Q: The target is a DUF3060 domain-containing protein from Mycobacterium sp., with this sequence: MQWSTPCRAVAAAAVAIAFASAAGAPSGHAKNGDTHITGEGVEETVDCNGATLLVDGTRNTVNALGTCWAVSVMGSGHTVVADNVIHDITVYGSNESVFFKNGDPVVWDRGRELGMTNRISHVGS

The starting minibinder is: SNEEKQVLNMLKLRKEYMEFRAEHDGVKDSPLVQLVLKIFEFIINSFEKGEMTEEEAMKLMQLPMKIFAPAMEAAREAQEQQ

Modelled complex:
């Protein structure tokens, strides 16, 4: 039972990995037009085509072209750059970076309410 | 401890996201989806109360995490047949 220090670091990593593999939908476009990105260290360029972008897993980099209705991010360590977001950006995870070039979405940082650090910023086009 | 609080908070955020996904996909009322969410809630509450160690919580959490995606898929398929 002498796992005190390494178990702490491993436990945090294991939780993030388990969430990525068990809870997320496969990457791709869903029947309702939504785009799901789930992976570990994946770099994707997608077109939201007016629907919702959902990102889960760990350390994914997503370049969202066109217009997203909404952006929803779970997991940890993601970077999302969106051209245009209309309705909302909701971040549930930790160490997420979400940048949007256009739009005036409502921003909800749910992770911050529980002590996580996220960055959600409007950036120049 | 700090690490235990971070793990607890991440589990709570994961549950919130799963609830959002179920509602967004219109399957929140599915008995299978609700069962998975209640198992998740039970483990989180037990860990928060100190009735379960972090190691025990992580082992038990594997089940609801593994079955969530299939439960969501099964619930969507049931809706499409109506």

All structures and effects here are predicted, and none comes from measurement.

Binder Glu80, in helix 3, forms a salt bridge with the target's Lys31. Tell me what Glu80 to Gln does to predicted affinity.

A: Lowers it. Gln80 finds no lasting contact, the binder shifts, and its Phe20 leaves the target's Leu54. The charge pair probably helps hold the binder in position.

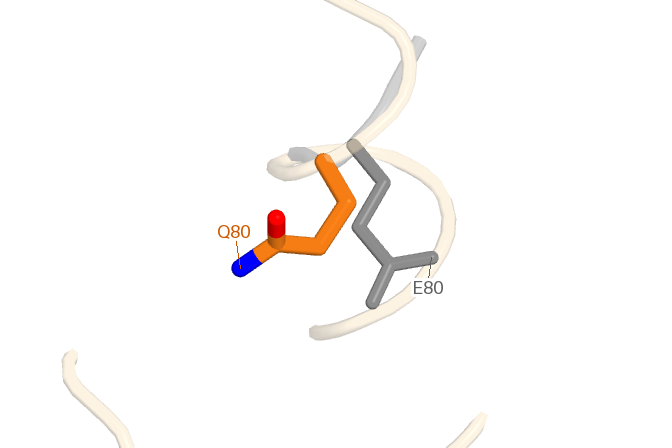
Glu80 to Gln, with the old binder laid onto the new pose, the old side chain gray and the new orange; target residues, blue elsewhere, are too distant to draw. Only one of the repeated predictions is pictured each time, with dashes for its possible hydrogen bonds; some don't hold up in repeat predictions, and the text doesn't count them.

Q: Met65, also in helix 3, rests against the target's Phe19. Will Met65 to Trp let the binder engage more strongly?

A: No, much less strongly, by prediction. No reliable bound arrangement emerges. The rigid double ring may not fit where flexible methionine does.

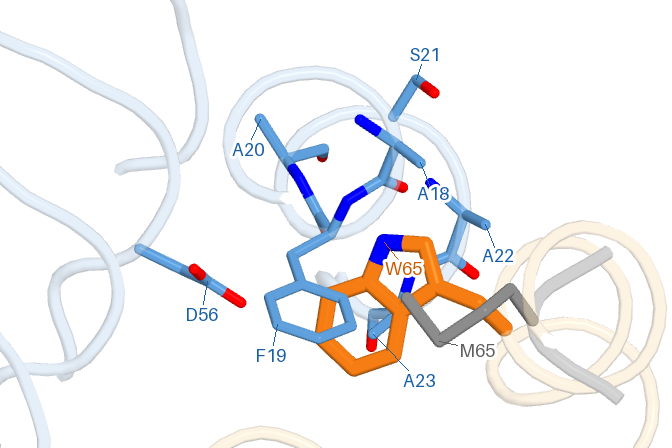
Met65 to Trp on the parent's pose, near target Ala18, Phe19 and Ala22.

Q: Arg14, in helix 1, pairs with the target's Asp56 and touches Ala23 and Met74. Does Arg14 to Val make a better binder?

A: No, a far worse one is predicted, and its placement is uncertain. Valine has neither the charge nor the reach of arginine, which likely costs both salt bridge and packing.

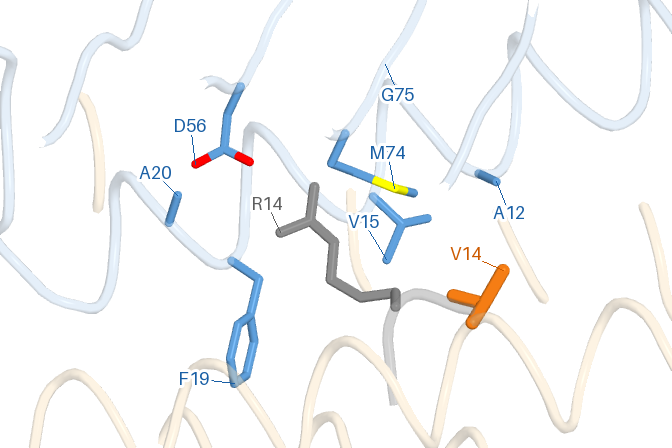
Arg14 to Val, with target Phe19, Asp56 and Met74.

Q: Met58, in helix 3, lies against the target's Val15. What does Met58 to Ile do to affinity?

A: It lowers the predicted affinity and leaves the binding mode in doubt. Both side chains are hydrophobic, so isoleucine's shorter, branched shape may be responsible.

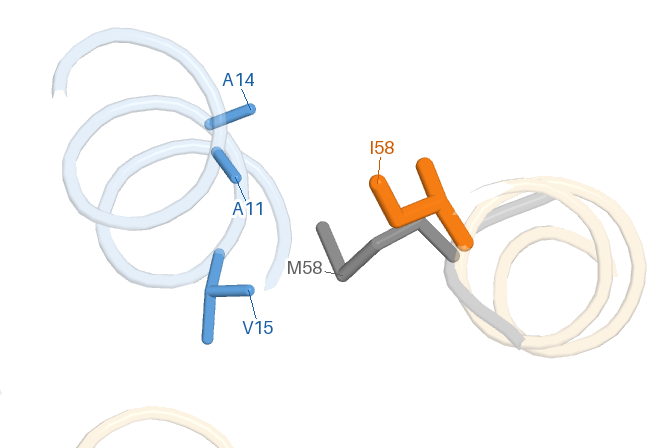
Met58 to Ile on the parent's pose, near target Ala11, Ala14 and Val15.

Q: Leu13, in helix 1, nestles among the target's Tyr92, Arg110, Gly111, Leu114 and Met116. Will Leu13 to Phe strengthen engagement?

A: No, it is expected to weaken it greatly, with no dependable pose. A site this enclosed probably lacks room for a ring.

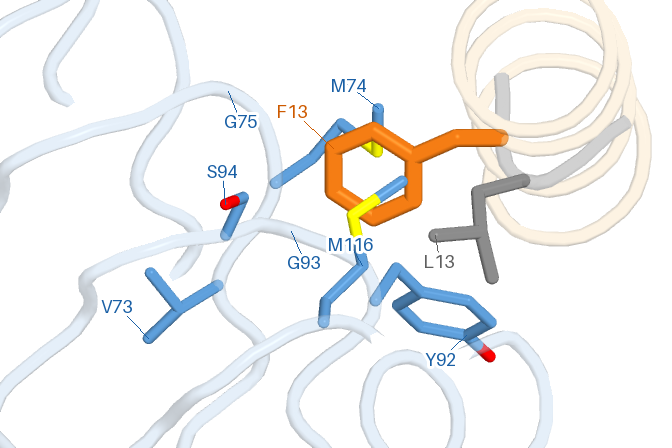
Leu13 to Phe on the parent's pose, near target Tyr92, Gly93 and Met116.

Q: Back at Met65, the neighbor of the target's Phe19, does Met65 to Ile make a better binder?

A: No, a worse one in the prediction. Ile65 has no steady partner and the binder moves. Its Arg21, Arg76 and Glu77 pick up contacts, but Phe20 leaves the target's Leu54 and Ser72, and His24 loses its hydrogen bond to the target's Asp34. Together with the tryptophan result, this suggests a preference for a long, flexible chain.

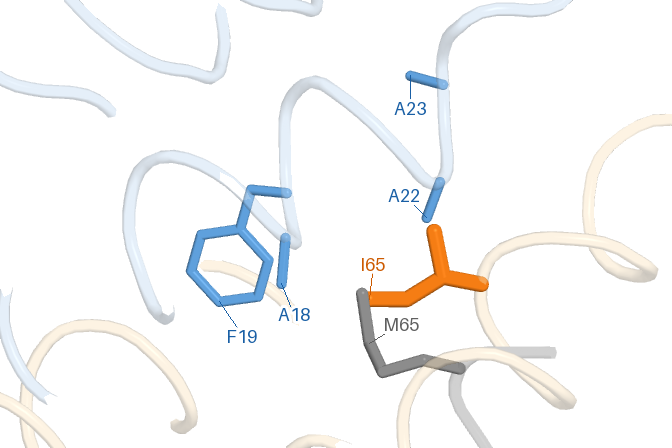
Met65 to Ile, with target Ala18, Phe19 and Ala22.

Q: Asn9, in helix 1, touches the target's Leu114 and hydrogen-bonds to its backbone. Tell me what Asn9 to Leu does to affinity.

A: Lowers it sharply, the prediction says, and no trustworthy complex forms. Leucine is similar in size but lacks the amide, so the hydrogen bond probably matters.

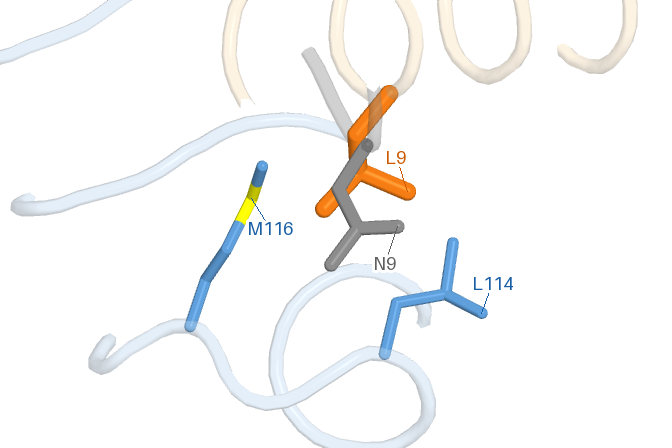
Asn9 to Leu, with target Leu114 and Met116.

Q: Leu11, in the same helix, leans on the target's Phe19. Will Leu11 to Asn let the binder engage more strongly?

A: No, far less strongly as modelled, with no settled position. A polar amide is likely a poor partner for that hydrophobic ring.

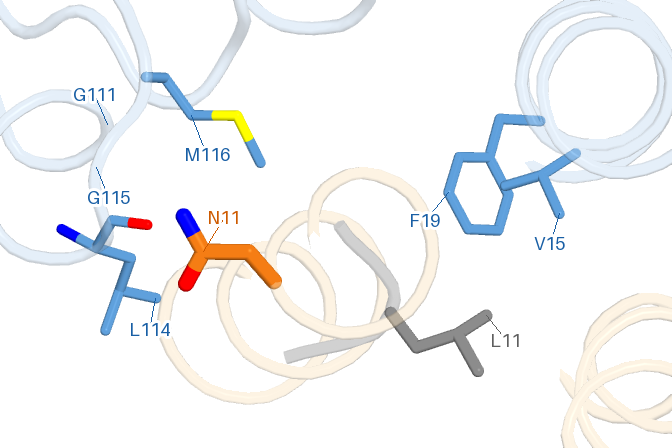
Leu11 to Asn on the parent's pose, near target Val15 and Phe19.

Q: Phe20, further along helix 1, contacts the target's Leu54, Ser72 and Tyr92. Does Phe20 to Tyr make a better binder?

A: Yes, it is predicted to, and this design becomes the parent. Tyr20 keeps Ser72 and Tyr92 but lets go of Leu54. Its hydroxyl may suit the polar surface around Ser72, though no hydrogen bond appears in this round.

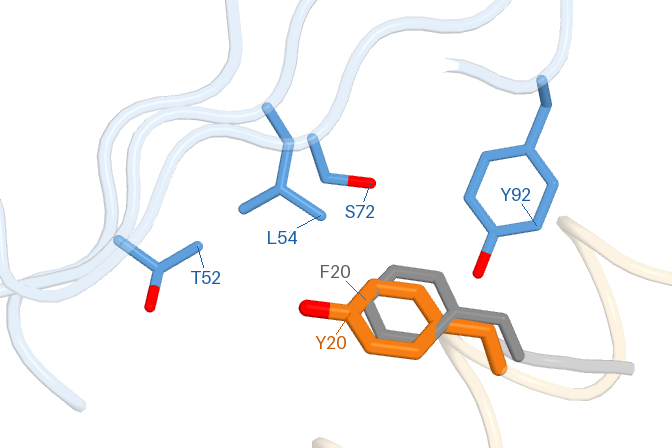
Phe20 to Tyr, with target Leu54, Ser72 and Tyr92.

Q: With Tyr20 now against the target's Ser72 and Tyr92, what does Tyr20 to Thr do to affinity?

A: The computed affinity falls steeply. Thr20 only grazes Tyr92 and the binder repositions. It gains contacts with the target's Leu54, Asp34 and Lys31, but loses the His24 hydrogen bond, the Glu80 salt bridge and Met10's packing. A hydroxyl apparently cannot substitute for the ring.

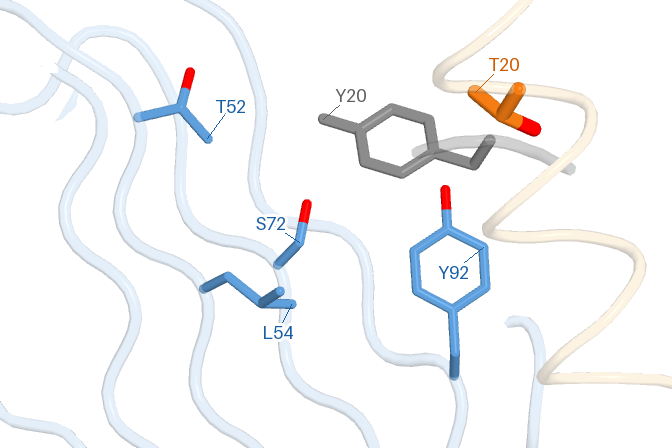
Tyr20 to Thr, with target Leu54, Ser72 and Tyr92.

Q: Met10, in helix 1, sits against the target's Met116. Will Met10 to Leu strengthen engagement?

A: No, a much weaker hold is predicted. Leu10 still meets Met116, but the pose changes. The contacts alone do not explain so large a drop.

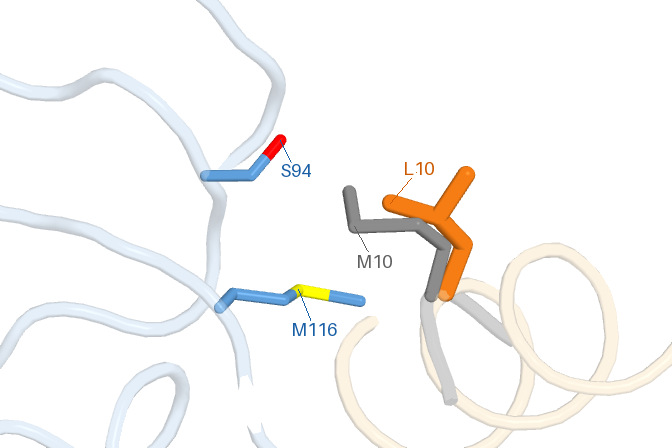
Met10 to Leu, with the old binder laid onto the new pose, near target Ser94 and Met116.

Q: Glu3, at the start of helix 1, has no regular target partner. Does Glu3 to Met make a better binder?

A: No, it is modelled as worse. Met3 finds no partner either, while the binder shifts and its Met65 leaves the target's Ala22. Any effect seems indirect.

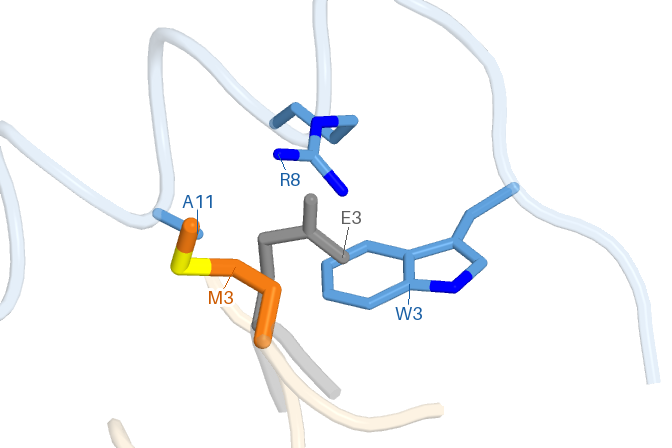
Glu3 to Met, with target Trp3, Arg8 and Ala11.

Q: Asp25, at the far end of helix 1, lies near the target's Asp34, another negative charge. Tell me what Asp25 to Glu does to affinity.

A: Raises the predicted affinity, so Glu25 joins Tyr20 in the parent. Glu25 brushes the target's His36, and Tyr20 gains a hydrogen bond to the target's Ser72. The longer chain may carry its charge away from Asp34, easing repulsion.

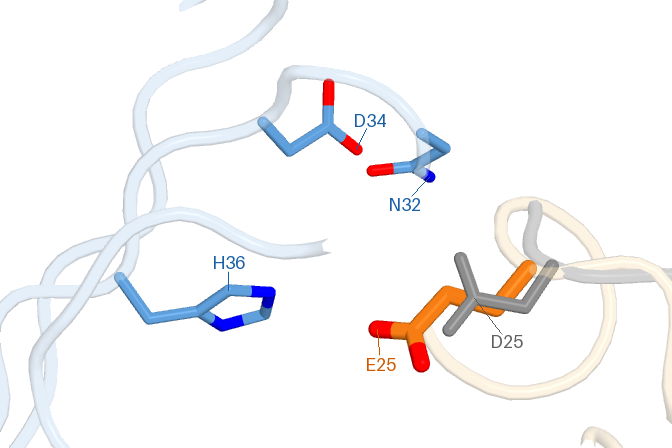
Asp25 to Glu, with target Asn32, Asp34 and His36.

Q: Tyr17, midway along helix 1, presses on the target's Met74 and Tyr92. Will Tyr17 to Arg let the binder engage more strongly?

A: No, far less strongly by prediction, and the docking is unreliable. A flexible, charged chain probably cannot replace a flat ring on this largely hydrophobic patch.

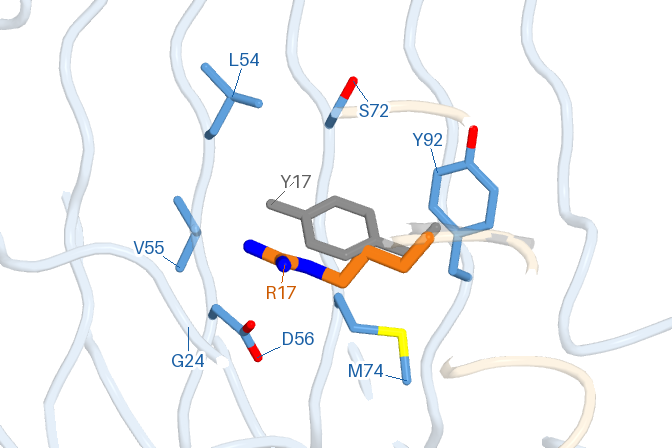
Tyr17 to Arg on the parent's pose, near target Leu54, Met74 and Tyr92.

Q: Glu54, in the binder's helix 3, makes no persistent target contact. Does Glu54 to Leu make a better binder?

A: No, the prediction is about the same, and the parent keeps Glu54. The leucine just skims the target's Arg8, probably too lightly to matter.

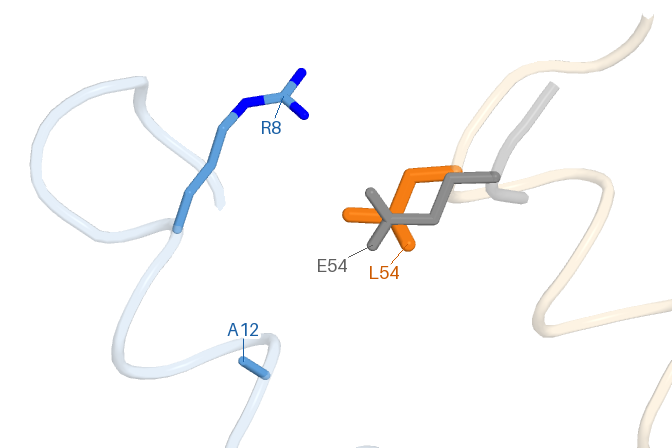
Glu54 to Leu, with target Arg8 and Ala12.

Q: Returning to Asn9 and its hydrogen bond to the backbone of the target's Leu114, what does Asn9 to Tyr do to affinity?

A: A large fall is predicted. Tyr9 touches Leu114 without the hydrogen bond. Binder Tyr20 gains the target's Leu54 but loses its bond to Ser72, and binder Met58 leaves the target's Phe19. As with leucine, packing seems unable to replace the amide.

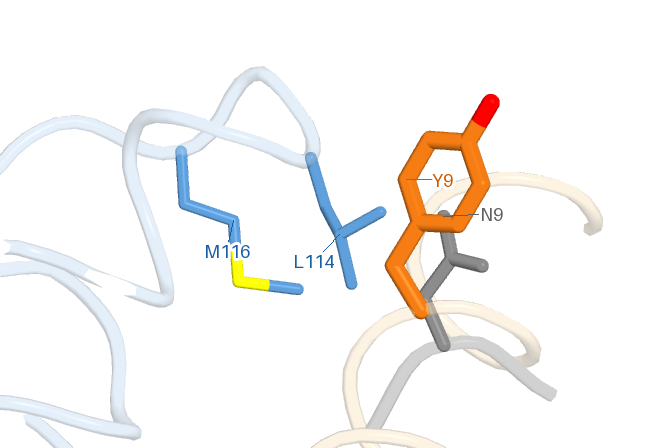
Asn9 to Tyr, with target Leu114 and Met116.

Q: Met61, in helix 3, contacts the target's Phe19. Will Met61 to Phe strengthen engagement?

A: No, it is computed to be much weaker. Phe61 still touches Phe19, but the binder loses its Tyr20 hydrogen bond and Glu80 salt bridge. The stiffer ring may disturb the fit some distance away.

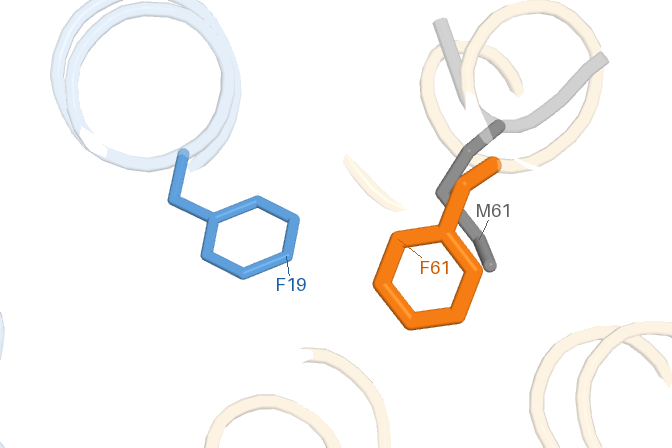
Met61 to Phe, with target Phe19.

Q: Glu16, in helix 1, touches the target's Tyr92 and forms a salt bridge with Arg110. Does Glu16 to Leu make a better binder?

A: Yes, according to the prediction, and the parent takes Leu16. It lies against both Tyr92 and Arg110, while binder Leu13 gains the target's Gly93. Covering the ring and arginine's hydrocarbon stem may be worth more than the salt bridge.

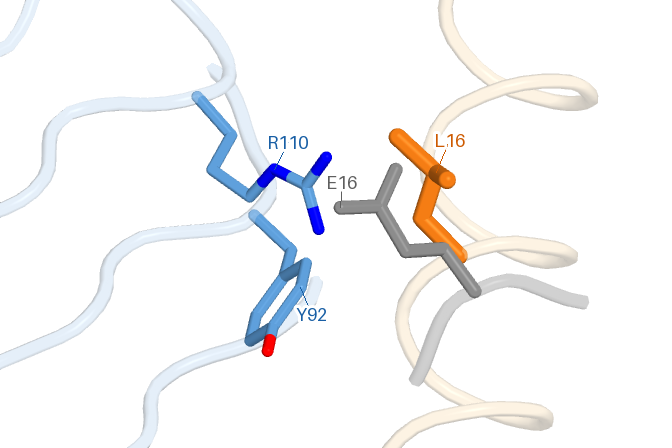
Glu16 to Leu, with target Tyr92 and Arg110.

Q: Tyr17 now contacts the target's Leu54, Met74 and Tyr92. Tell me what Tyr17 to Thr does to affinity.

A: Lowers it greatly in the prediction, leaving no credible pose. Threonine is probably too small to span those residues, and the arginine result suggests that length alone is not enough.

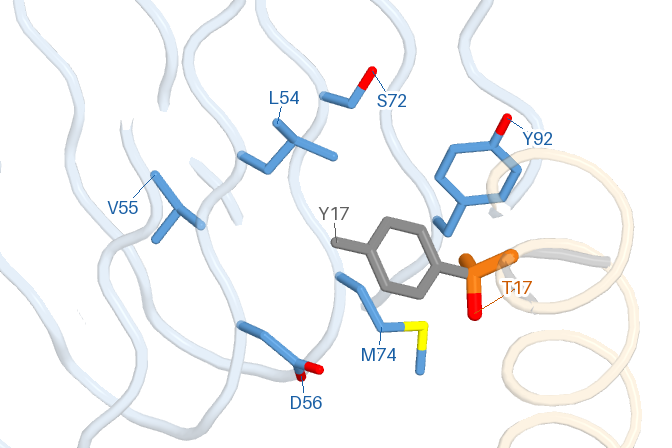
Tyr17 to Thr on the parent's pose, near target Leu54, Met74 and Tyr92.

Q: Which design is best overall?

A: The one combining Phe20 to Tyr, Asp25 to Glu and Glu16 to Leu. It is predicted to bind far better than the start, with a confidently modelled interface. Its sequence is: SNEEKQVLNMLKLRKLYMEYRAEHEGVKDSPLVQLVLKIFEFIINSFEKGEMTEEEAMKLMQLPMKIFAPAMEAAREAQEQQ

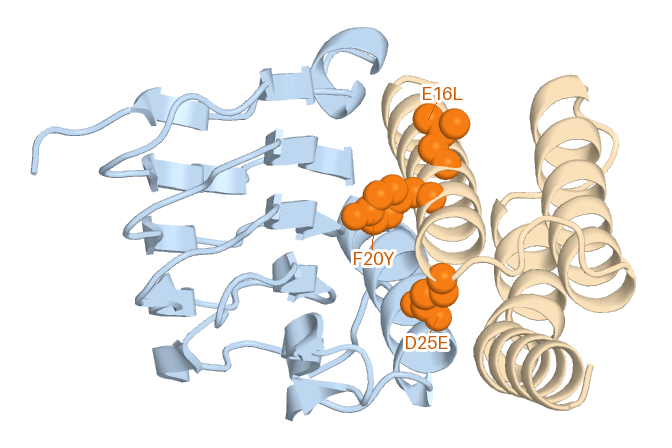
The final complex, with the target pale blue, the binder pale orange and the changed side chains as orange spheres.

Q: What does this target want from a binder?

A: The predictions favor an interface carried by helix 1, with Leu13, Leu16, Tyr17 and Tyr20 gathered around the target's Tyr92. That means leucine rather than a bulkier ring at 13, a hydrophobic chain at 16, and aromatic rings at 17 and 20. Polar anchors surround this core: Asn9 to the backbone of the target's Leu114, Arg14 to Asp56, Tyr20 to Ser72 and His24 to Asp34. Glutamate is preferred to aspartate at binder position 25, and to glutamine at 80.

They also favor keeping the binder's Leu11 and its flexible methionines at 10, 58, 61 and 65. In the final model, Met10 meets the target's Met116, while Met58 and Met65 rest on its Ala13 and Ala18. Avoid branched or bulky replacements for those methionines, small side chains in place of the rings, and loss of Asn9's amide or Arg14's charge. Hydrophobic residues at binder positions 3 and 54, outside the core, bring no predicted gain.